Researcher: Which surface does this 76-residue minibinder cover on its target, a YdhG-like domain-containing protein?

Target sequence: MGTVDDALADLPEPGRSCLRHVVAVARSVAPEATEGVSYGMPALKLDGKPLVGVVAAAKHLSIFPFSPAIVEAVAGRLDGYSLSKGTIRFTAEHPLPDSVVEEIVRRRLAEIRP

Starting binder: DFFFFSFLTREEAKELADILEKRIRRLGGLTEEVKDAIQQVRDTAESIKYDDDIDELVQILLKFLYKQLIEVIKNQ

Modeller: It covers several strands and their neighbouring loops. The target offers a hydrophobic patch at Y39, M41, F64 and F66, polar groups at H60, S62 and R89, and a loop from S84 to G86. Binder helices 2 and 3 and their connecting loop lie against them. All structures and binding outcomes here are computed predictions, not laboratory measurements. Each round makes replacements in the best binder so far, the reference.

Researcher: S47 in helix 2 grazes target P68. Is the effect of S47→E on affinity positive, negative or null?

Modeller: Null, as modelled, so the reference stays. Glutamate finds no lasting partner, and serine probably contributes little.

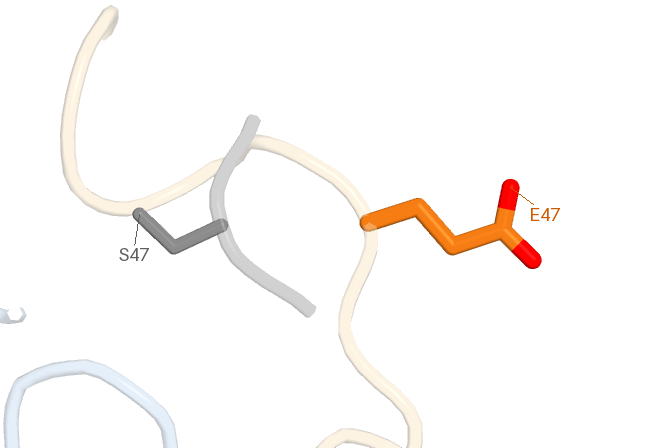
S47→E, with the old binder overlaid on the new pose: old side chain gray, new orange, and target residues blue when close enough to draw, which none is here. The close-ups each come from a single predicted structure, whose polar contacts are dashed; only those that persist from model to model count as bonds in the text.

Researcher: Binder I48 touches target K85, D55 hydrogen-bonds to target S84 through T87, L57 meets target F64 and F66, and binder F64 meets target Y39. Should I48→P, D55→N, L57→F and F64→L keep, gain or lose binding?

Modeller: They are expected to lose a great deal. No reliable pose emerges, so contacts cannot say why.

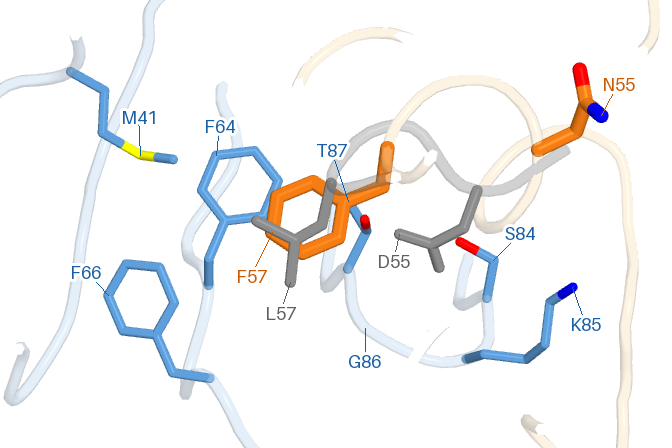
L57→F and D55→N, overlaid on the earlier pose, with target F64, F66 and S84 through T87.

Researcher: R10 in helix 1 has no stable target contact. Is binding lost with R10→K?

Modeller: No, predicted binding is preserved. Lysine also lacks a partner, and although binder Y50 now touches target L83, the reference stands.

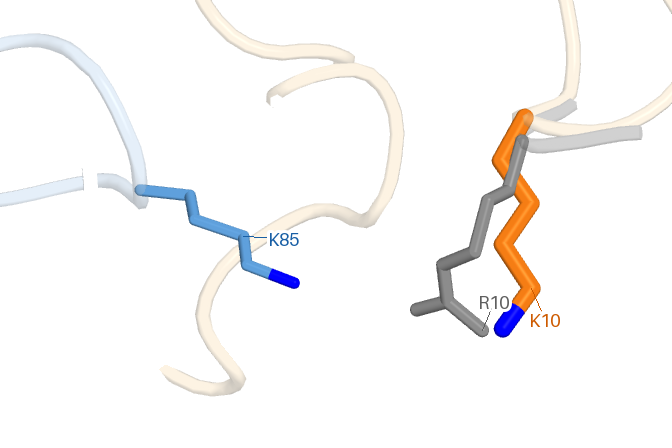
R10→K with target K85.

Researcher: E33 hydrogen-bonds to target Y39's backbone, D43 brushes target P68, A45 has no partner, and L57 sits against target F64 and F66. Are E33→D, D43→G, A45→V and L57→M an upgrade?

Modeller: No, a large predicted downgrade. Methionine adds target Y39 and M41, but D33 loses the hydrogen bond and binder T44 leaves target K85. Glycine may also destabilize helix 2, though no single cause is isolated.

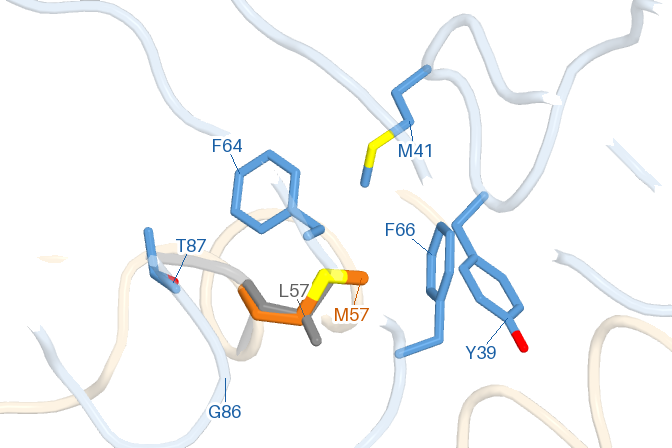
L57→M with target Y39, M41, F64 and F66.

Researcher: E56 in helix 3 hydrogen-bonds to target H60 and S62 and forms a salt bridge with target R89. Does E56→W undermine what the reference does well?

Modeller: Yes, predicted binding weakens. Tryptophan rests against target A57, F64 and T87, which apparently cannot repay the lost polar bonds.

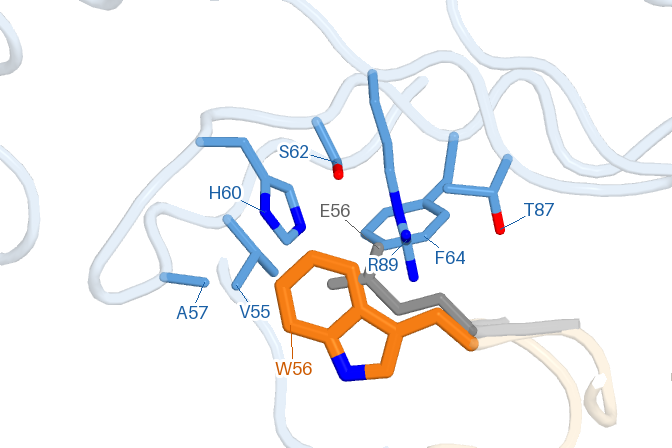
E56→W with target A57, H60, S62 and R89.

Researcher: T44 touches target K85, E56 holds that polar network, I60 meets target M41 and F64, and binder F64 meets target Y39. Is the effect of T44→S, E56→T, I60→L and F64→H positive, negative or null?

Modeller: Strongly negative in the prediction. The binder shifts, T56 and L60 settle on target V55, and hydrogen bonds to target Y39 and F66 disappear. Losing E56 plausibly contributes.

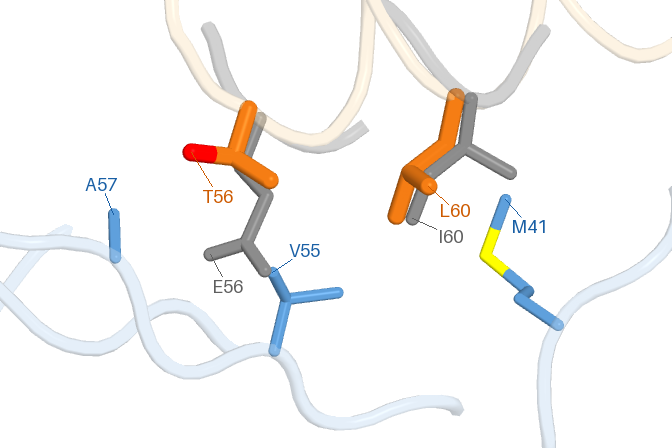
E56→T and I60→L, old binder overlaid on the new pose, with target M41, V55 and A57.

Researcher: Is E56→V alone, replacing the partner of target H60, S62 and R89, expected to keep, gain or lose binding?

Modeller: Expected to lose it heavily. The pose moves, and valine touches only target F64. It probably lacks both the reach and the charge this site favors.

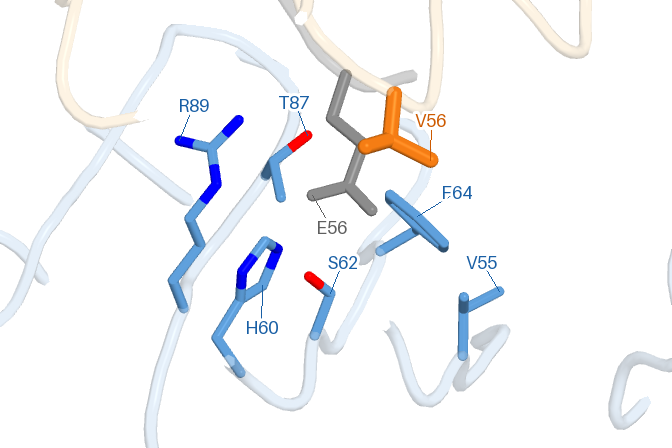
E56→V with target H60, S62, F64 and R89.

Researcher: I48, in the binder's loop, leans on target K85. Is binding lost with I48→M?

Modeller: No, a gain is predicted, and M48 enters the reference. It touches the same lysine, while binder D55 loses its packing against target S84, so the contacts don't explain the gain. Flexible methionine may simply fit more comfortably.

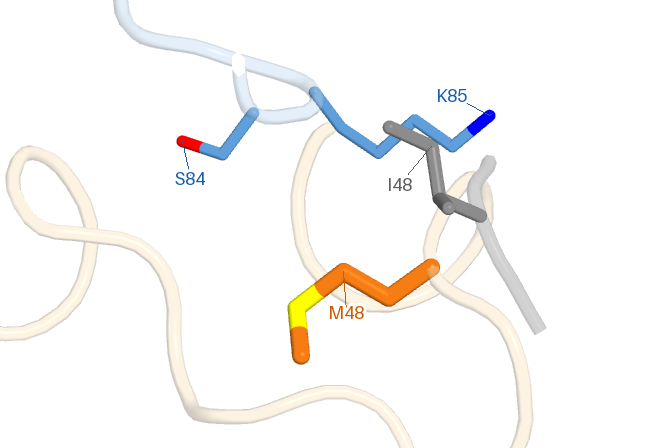
I48→M with target S84 and K85.

Researcher: D43 skims target P68, E56 pairs with target R89, I60 meets target M41 and F64, and L61 meets target Y39. Are D43→M, E56→H, I60→L and L61→E an upgrade?

Modeller: No, a steep computed downgrade, with no dependable placement. Removing the salt bridge and putting charge against the hydrophobic patch are both plausible causes.

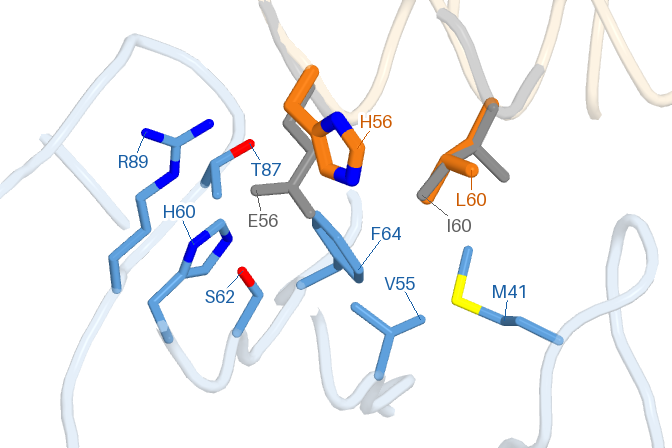
E56→H and I60→L, overlaid on the earlier pose, with target M41, H60, F64 and R89.

Researcher: Q40 in helix 2 lies against target F66 and hydrogen-bonds to its backbone. Does Q40→L undermine the reference?

Modeller: No, it builds on it, improving predicted binding, and L40 is carried forward. Leucine keeps the F66 contact without the hydrogen bond. A nonpolar neighbour probably suits that ring better, even though binder D36 and S47 loosen from target Y39 and P68.

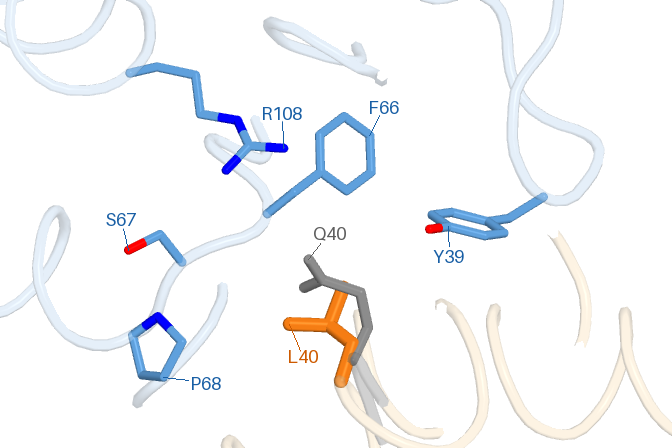
Q40→L with target Y39, F66 and P68.

Researcher: A17 in helix 1 makes no lasting target contact. Is the effect of A17→T positive, negative or null?

Modeller: Null by prediction, so it isn't kept. Threonine also stays off the interface. Binder E33 loses its hydrogen bond to target Y39, suggesting that bond is dispensable.

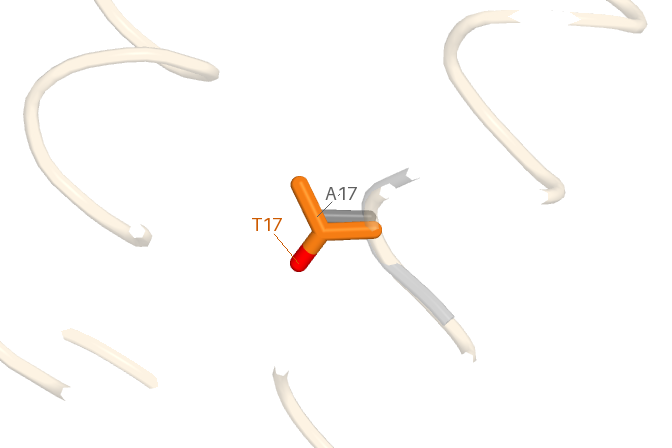
A17→T, with no target residue near enough to draw.

Researcher: L40 rests on target F66. Should L40→Y keep, gain or lose binding?

Modeller: It is expected to keep it, and leucine stays. Tyrosine retains F66, reaches target Y39 and P50, and hydrogen-bonds to target R108. Losses elsewhere, including binder L57's contact with target G86, may offset these additions.

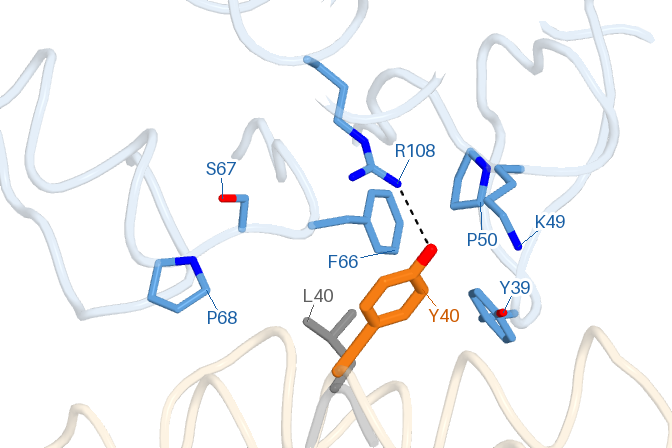
L40→Y with target Y39, P50, F66 and R108.

Researcher: L61 in helix 3 touches target Y39. Is binding lost with L61→F?

Modeller: Yes, modelled binding declines sharply. Phenylalanine keeps Y39 and adds target F66, so lost contacts aren't the explanation. The ring may be too bulky here.

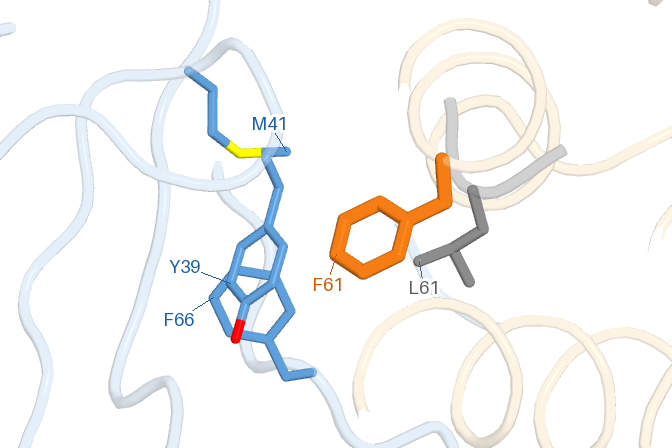
L61→F with target Y39, M41 and F66.

Researcher: T44 in helix 2 sits against target K85. Is T44→F an upgrade?

Modeller: No, a predicted downgrade. The ring spreads over target F66, S67, P68, K85 and G86, but binder L40 loses F66 and binder M48 loses K85. It seems to displace useful neighbours.

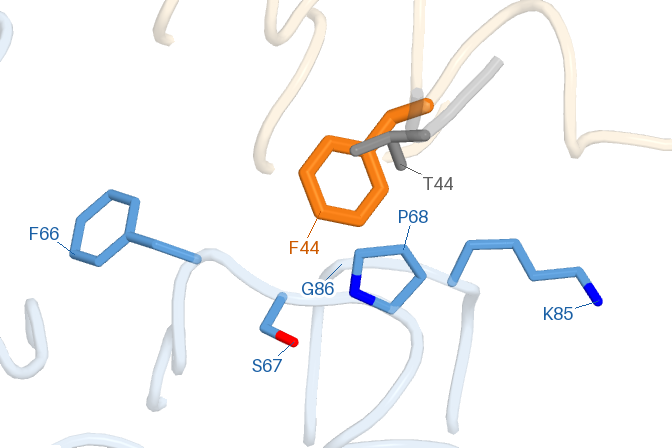
T44→F with target F66, P68 and K85.

Researcher: D36 grazes target Y39, L61 rests on it, and S47 and M48 touch target K85. Do D36→L, S47→I, M48→Y and L61→M undermine the reference?

Modeller: Yes, severely, as modelled. L36 reaches target P50 and M61 keeps Y39, but neither I47 nor Y48 holds a target contact. Uncovering K85 may be part of the cost.

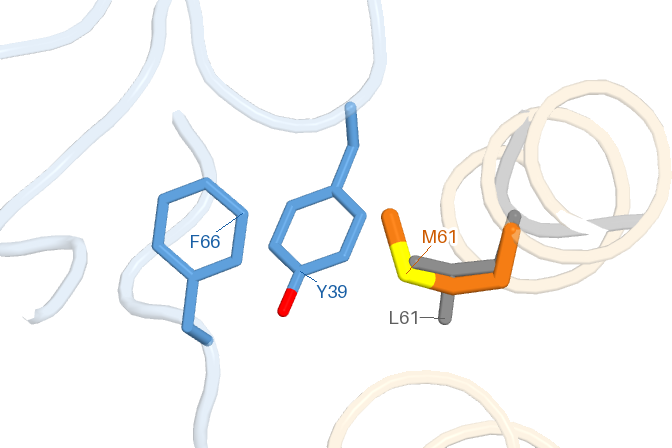
L61→M with target Y39 and F66.

Researcher: E33 and L61 contact target Y39, D55 bonds to target S84 through T87, and L57 meets target F64 and F66. Is the effect of E33→D, D55→E, L57→M and L61→I positive, negative or null?

Modeller: Negative for predicted affinity. Most partners remain, but D33 only brushes Y39, and binder M48 leaves target K85. The longer E55 rearranges its backbone hydrogen bonds, perhaps worsening the fit.

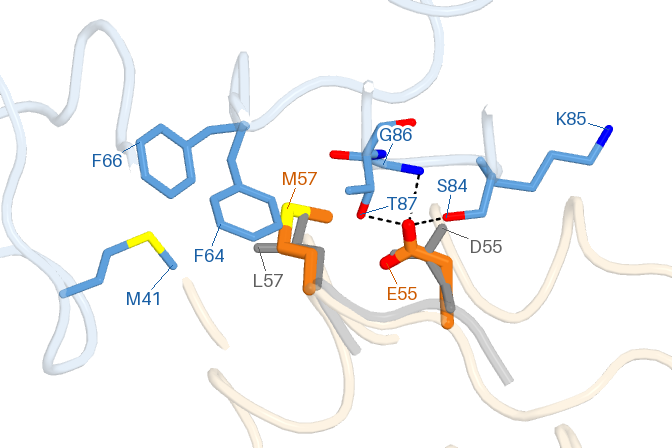
D55→E and L57→M with target F64, F66 and S84 through T87.

Researcher: L40 and L57 share target F66, while S47 and D55 engage the target's K85 loop. Should L40→V, S47→K, D55→E and L57→V keep, gain or lose binding?

Modeller: A large loss is expected. V57 keeps its packing partners but loses the backbone hydrogen bond to target T87, and K47 brings positive charge beside target K85. Either could contribute.

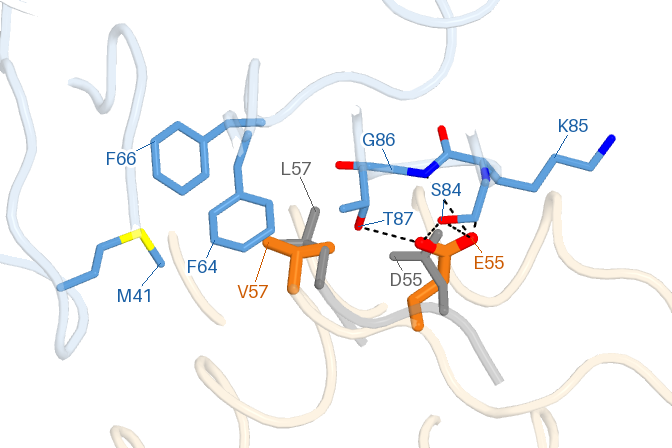
D55→E and L57→V with target F64, F66, K85 and T87.

Researcher: S47 and D55 engage that loop, L57 meets target F64 and F66, and binder F64 touches target Y39. Is binding lost with S47→M, D55→E, L57→V and F64→M?

Modeller: Yes, predicted binding falls steeply, and the pose is too uncertain to read. D55→E and L57→V recur from the previous round, which makes them suspects without isolating either.

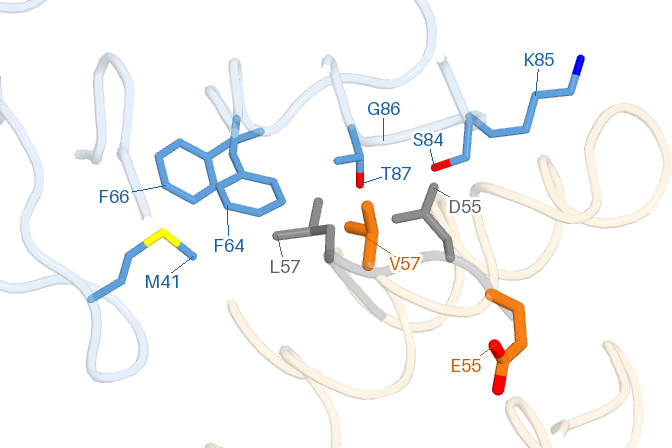
L57→V and D55→E, overlaid on the earlier pose, with target F64, F66 and S84 through T87.

Researcher: K22 and L27 in helix 1 lack stable target contacts, while T44 and S47 touch target K85. Are K22→S, L27→A, T44→I and S47→L an upgrade?

Modeller: Yes, a predicted upgrade, and all four enter the reference. I44 meets target P68 and G86, and L47 meets target P68 and K85, while binder M48 and L57 release K85 and G86 respectively. S22 and A27 remain without partners, so nonpolar cover over P68 is the likelier reason, though the replacements aren't separated.

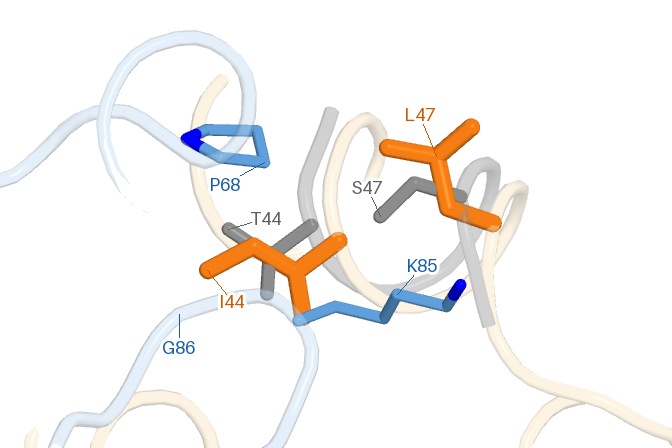
T44→I and S47→L with target P68, K85 and G86.

Researcher: Which design comes out best overall?

Modeller: This latest reference, predicted to bind far better than the start, with a confidently modelled interface. It carries K22→S, L27→A, Q40→L, T44→I, S47→L and I48→M.

Final binder: DFFFFSFLTREEAKELADILESRIRRAGGLTEEVKDAIQLVRDIAELMKYDDDIDELVQILLKFLYKQLIEVIKNQ

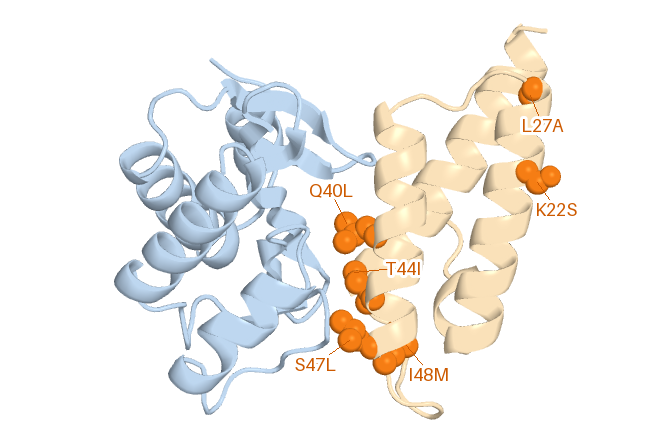
The whole final complex, target pale blue and binder pale orange, with side chains that differ from the start as orange spheres.

Researcher: What does this target want from a binder?

Modeller: The predictions favor polar anchors surrounded by well-fitted nonpolar side chains. The clearest anchor is binder E56, facing target H60, S62 and R89. Binder D55 and the L57 backbone hold the target's S84 to T87 stretch, though neither position is varied alone.

Binder L57, I60, L61 and F64 cover the hydrophobic patch, with binder E33 and A37 flanking target Y39. Position 40 favors leucine or tyrosine against target F66, and medium aliphatic side chains at 44 and 47 appear to suit target P68 and the K85 loop. Methionine is favored over isoleucine at 48, although its contact does not persist.

The predictions argue against replacing E56, putting phenylalanine at binder 44 or 61, or changing several central contacts at once. Extra contacts alone do not ensure better predicted binding.